# Side-chain substitutions in a minibinder against a Gudongella thioredoxin family protein

A loop phenylalanine, flanked by other nonpolar residues and lying between a helix and a strand, was the most distinctive feature of the binding site. The target was a thioredoxin family protein from Gudongella, possibly a single domain of it, and the binder was an 80-residue minibinder. All structures and binding effects were predicted by a model, and experiments might show otherwise.

Target sequence: MEESRIFWIKDQTELDEFSARGRFILYFSSKGCNVCHSVFPKLIQLLKDHPIDIGRIDVDDSKKLAGQSLIFSIPTIIIFDEGREIHRESRFIDFLGLERLFSIMFQ

Starting binder: GRFSRRVLRDIIREVLRDYEEGPDEPFFFFDGFDEETIERYFELFRAILRELRRTGNFRDYERIERFREEFRERYRRRRR

Each mutant was compared with the template, the best design at that point. Substitutions always refer to the binder.

## 1. E21R/Y41I

E21 in helix 1 only grazed target R91 and F92. Y41 in helix 3 packed against target G67, L70 and F72 and hydrogen-bonded to the I71 backbone. The mutant was predicted to be damaging and had no reliable binding mode. Isoleucine lacks both the ring and the hydroxyl, a plausible cause, although E21R may have contributed.

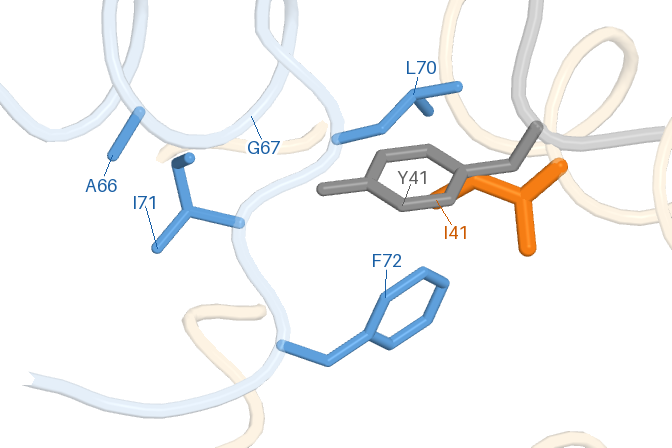
Y41I near target G67, L70, I71 and F72, with the old side chain gray, the new one orange and target residues blue. Each close-up shows one of several predicted models, with close polar atoms joined by dashes; some don't hold up in repeat predictions, and the text doesn't count them.

## 2. R13Q/R40L/L44T

R13 in helix 1 brushed target R88 and E89. In helix 3, R40 hydrogen-bonded to target Q68, and L44 lay against target L70 and F72. The combination was predicted to be tolerated, and the template was retained. Q13 made no lasting contact, T44 reached only L70, and L40 packed on Q68 and L70, perhaps offsetting the lost hydrogen bonds.

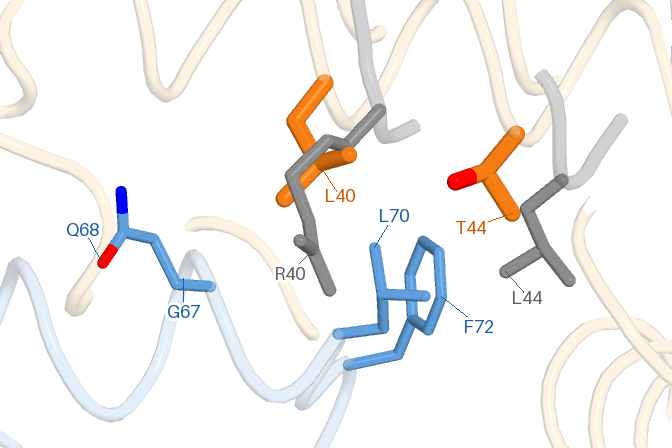
R40L and L44T beside target Q68, L70 and F72.

## 3. E14V/E21Q/F45L

In helix 1, E14 rested on target S90 and E21 skimmed R91 and F92, while F45 in helix 3 met target F72. Predicted affinity was essentially unchanged, and the mutant was not adopted. V14 covered target R88, E89 and S90, Q21 met F92, and L45 still reached F72. Binder R13 and R17 gained salt bridges to target E89, but polar links to R91 and Q68 disappeared, so gains and losses may have cancelled.

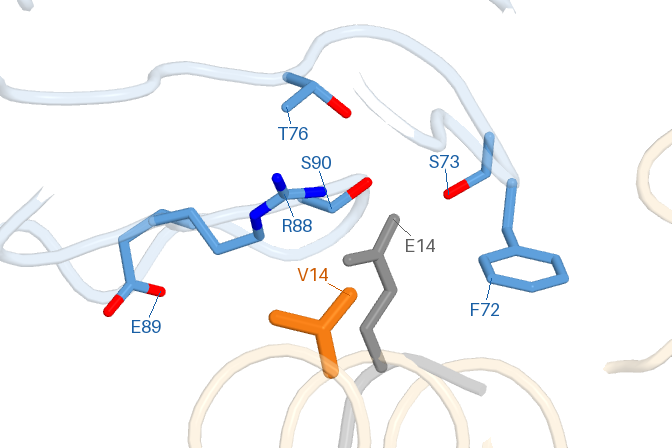
E14V with target R88, E89 and S90.

## 4. R17K/Y41S

R17 in helix 1 hydrogen-bonded to the backbone of target S90 and packed on F92, while Y41 lay across target G67, L70 and F72. These substitutions were expected to reduce affinity, and the binder could not be placed confidently. Lysine preserves the charge, whereas serine removes a whole ring, making Y41S the likelier cause.

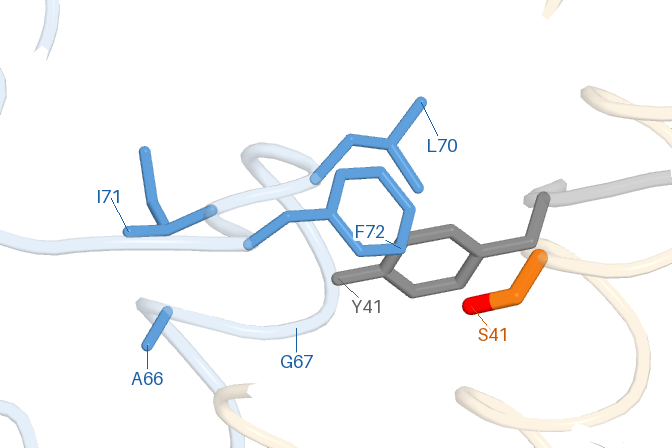
Y41S near target G67, L70, I71 and F72.

## 5. D10Y/F45M

D10 in helix 1 hydrogen-bonded to target H87, and F45 touched target F72. The predicted effect was strongly negative, with no dependable complex. Since leucine had been accommodated at position 45, suspicion fell on the bulky tyrosine beside the target strand.

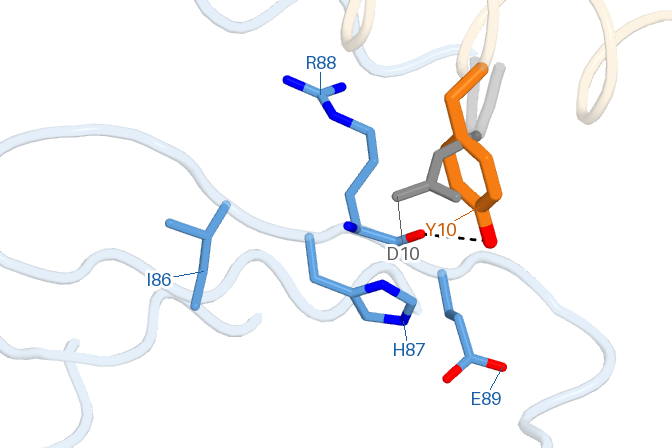
D10Y beside target I86, H87, R88 and E89.

## 6. D10H/V15F/Y41M

This mutant altered D10, the partner of target H87, along with V15 in helix 1 and Y41, both of which contacted target F72. It scored below the template, and its placement was uncertain. Crowding by the new rings or loss of the tyrosine could each have been responsible.

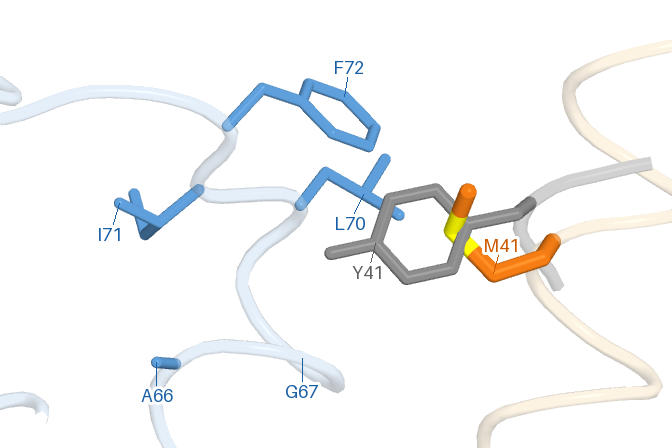
Y41M near target G67, L70, I71 and F72.

## 7. F3L/F29H

F3, in the N-terminal loop, lay on target L70, and F29 in helix 2 packed against target V59 and I71. Predicted affinity decreased, and no convincing arrangement emerged. Histidine is more polar than phenylalanine and may have suited these aliphatic partners poorly, while leucine offered L70 less surface.

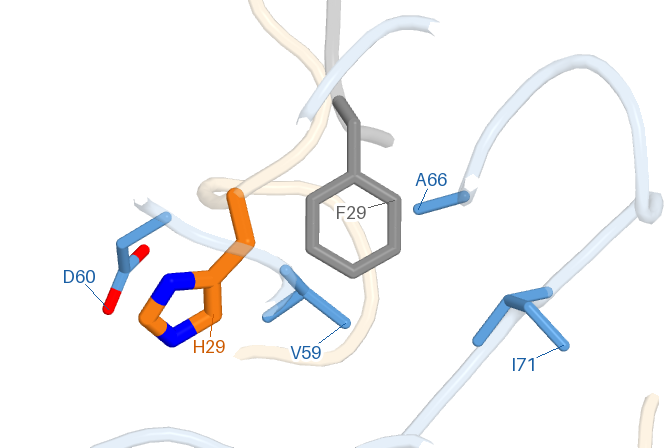
F29H near target V59 and I71, with the mutant laid onto the earlier design's pose.

## 8. V7Q/I11V/F27S

In helix 1, V7 contacted target E85 and I86, and I11 contacted R88. Loop residue F27 packed on target F72. The mutant was predicted to be damaging and lacked a well-defined docking position. Every substitution made its site smaller or more polar, so weaker hydrophobic packing was a reasonable explanation.

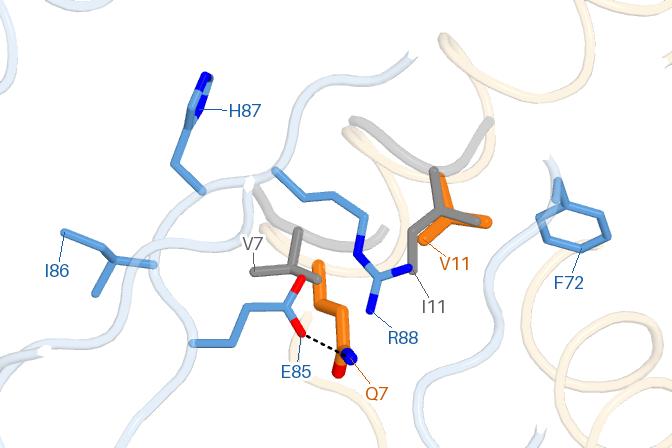
V7Q and I11V beside target E85, I86, H87 and R88.

## 9. E21T/F33I/F45L

E21 lay at the fringe of target R91 and F92, loop residue F33 covered target G67, and F45 met F72. The predicted effect was negative, and the model settled on no trustworthy complex. F45L had appeared in a tolerated mutant, which pointed toward the other substitutions. Glycine leaves the target backbone exposed, and a flat ring may cover it better than branched isoleucine.

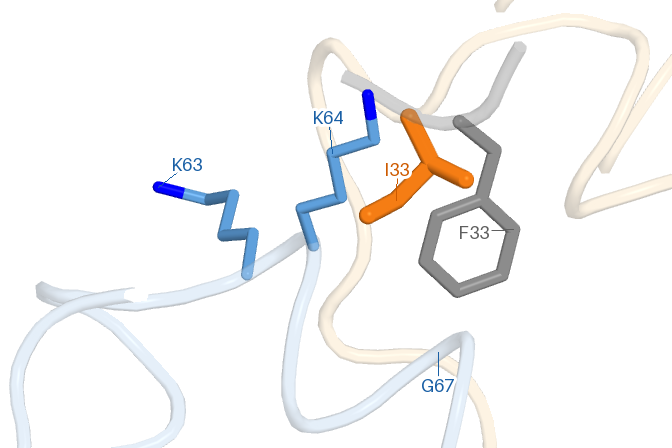
F33I with target K63, K64 and G67.

## 10. E14V/D18L/R40Y

E14 rested on target S90. D18, also in helix 1, hydrogen-bonded to target S73 and formed a salt bridge with R91, while R40 hydrogen-bonded to Q68. The mutant was predicted to be advantageous and became the template. V14 stayed on S90, L18 packed against F72 and S73, and Y40 covered Q68 and L70. Burying the nonpolar loop may have been worth more than the polar bonds surrendered, although no substitution was tested alone.

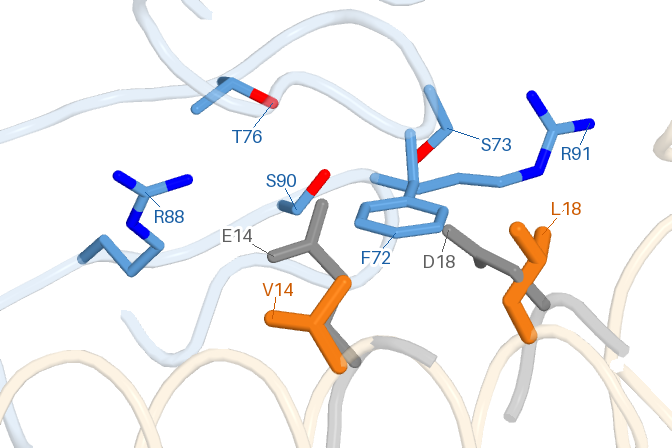
D18L and E14V near target F72, S73, S90 and R91.

## 11. V15T/P23F/F29Y

In this template, V15 packed on target F72, loop residue P23 on R91, and F29 on I71, F72 and S73. The mutant scored below the template and was set aside. F23 kept the R91 contact, but T15 scarcely reached F72, Y29 lay against V59 instead of the loop, and binder L18 and F30 lost F72. The added hydroxyls may have loosened the packing around that ring.

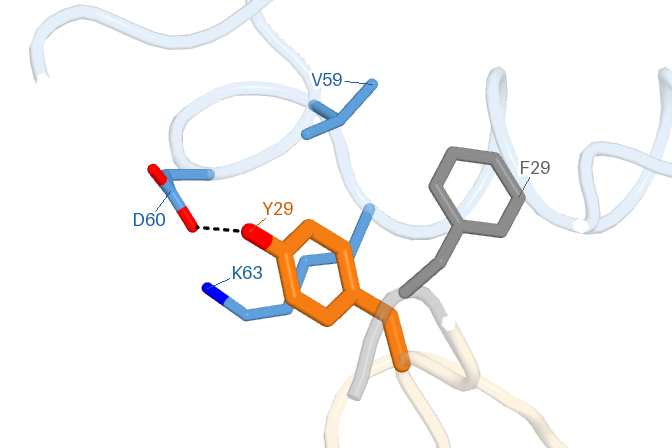
F29Y near target V59, D60 and K63, with the old binder laid onto the new pose.

## 12. D10N/F28I

D10 now packed on target R88 and hydrogen-bonded to its backbone, but sat close to the similarly charged E85. F28 in helix 2 had no persistent target contact. Predicted affinity increased greatly, and both substitutions entered the template. N10 hydrogen-bonded to E85 and packed on H87 and R88, while I28 also lacked steady contact. Asparagine probably replaced repulsion with a hydrogen bond at nearly the same size, though an indirect effect of F28I remained possible.

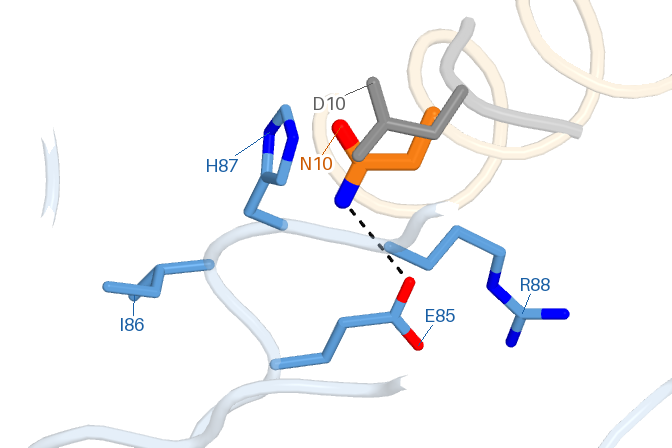
D10N with target E85, H87 and R88.

## 13. F27S/Y41I

F27 and Y41 both packed against target F72, and Y41 also engaged G67, L70 and the I71 backbone. The pair was expected to reduce affinity sharply. S27 only brushed F72 and S73, and I41 retained F72 alone. Removing both rings apparently stripped much of the cover from the loop, along with the backbone hydrogen bond.

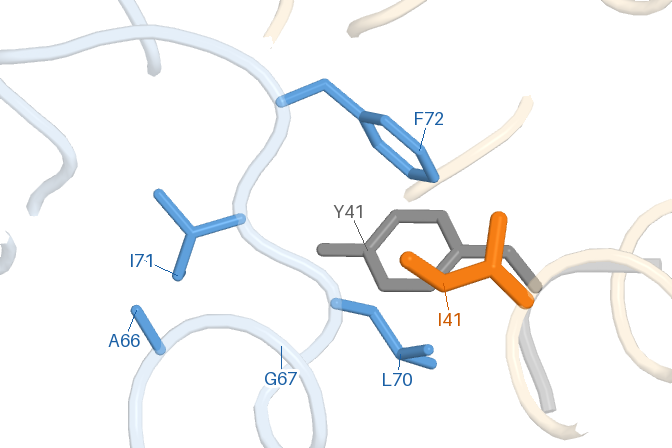
Y41I beside target G67, L70, I71 and F72.

## 14. F3Y/F33W/F67Y

Binder F3 contacted target L70, F33 covered target G67, and binder F67 in helix 4 met target F72. Predicted affinity decreased. Each new ring kept its partner, and binder Y41 gained a hydrogen bond to the target G67 backbone, so the contacts did not explain the decline.

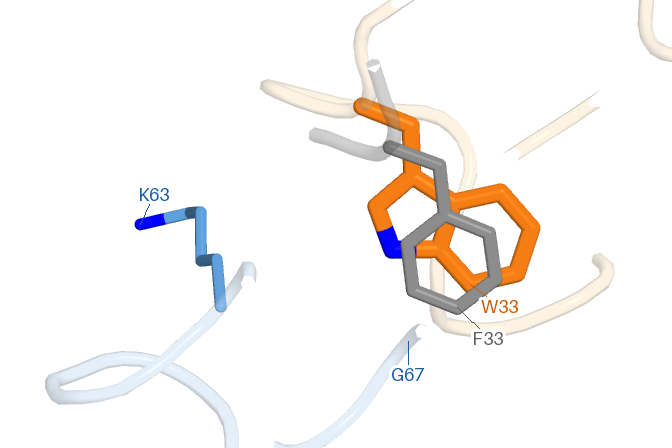
F33W near target K63 and G67.

## 15. I11A/V15T/F29L

I11 packed on target L70 and R88, V15 on F72, and F29 on V59, I71, F72 and S73. The mutant scored far below the template. The binder shifted, leaving A11 and T15 in only marginal contact with L70, and binder F3 and V7 lost L70 and E85, respectively. L29 kept its partners and added I74 and a backbone hydrogen bond to F72, suggesting that the fault lay in the thinner nonpolar face of helix 1.

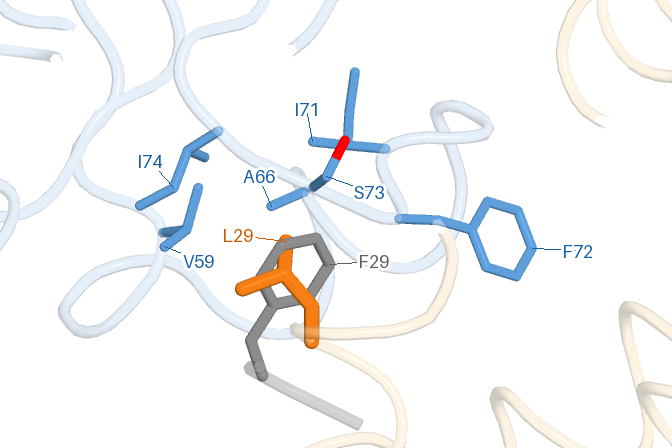
F29L among target V59, I71, F72, S73 and I74.

## 16. N10T/E25R/D34Y

N10 hydrogen-bonded to target E85 and packed on H87 and R88. Of the loop residues, E25 had no stable contact and D34 formed a salt bridge with target K64. The mutant was predicted to be severely damaging and could not be docked with confidence. Shorter threonine may have failed to reach E85, and tyrosine could not replace the charge pairing with K64.

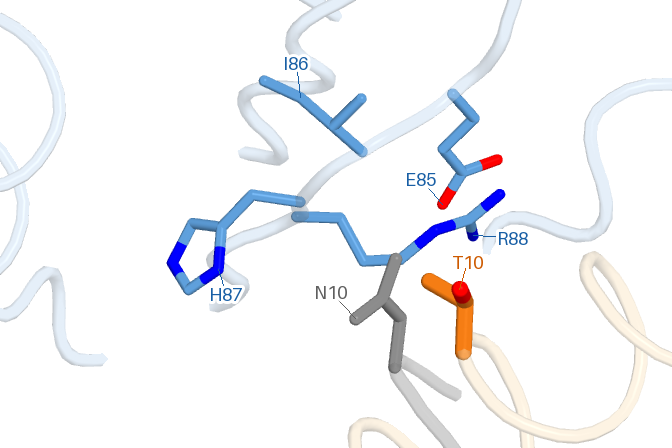
N10T beside target E85, H87 and R88.

## The final design and the preferences of the site

Mutant 12 was the best design overall. It carried D10N/E14V/D18L/F28I/R40Y, scored far above the starting binder and had a confidently predicted interface.

Final binder: GRFSRRVLRNIIRVVLRLYEEGPDEPFIFFDGFDEETIEYYFELFRAILRELRRTGNFRDYERIERFREEFRERYRRRRR

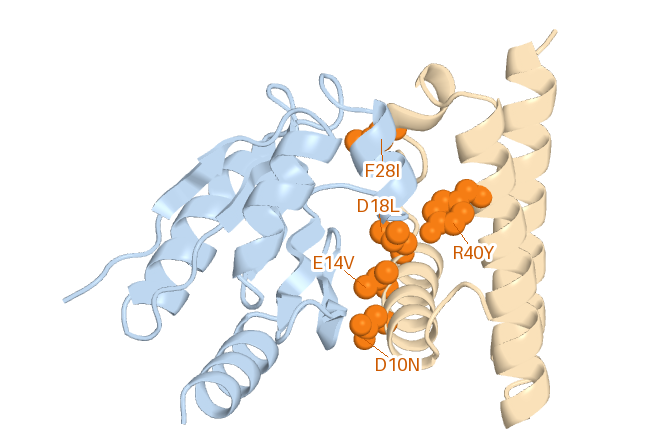
The final complex, with the target pale blue, the binder pale orange and side chains that differ from the start as orange spheres.

The predictions favored nonpolar cover around target L70 and F72, supplied by binder I11, V15, L18, F27, F29, Y40, Y41, L44, F45 and F67. Tyrosine at position 41 combined ring packing with a backbone hydrogen bond, and every mutant replacing it scored lower. Positions 44 and 45 accommodated smaller side chains in some combinations. Along the target strand, the model preferred a compact, neutral amide at position 10 and accepted valine at 14, while the best design kept F33 over target G67 and acidic D34 beside K64.

Because substitutions were always combined, these assignments remained inferences. The predictions argued against small or polar side chains at positions 11, 15 and 27, added polarity at 29, rings or threonine at 10, and a negative charge beside target E85.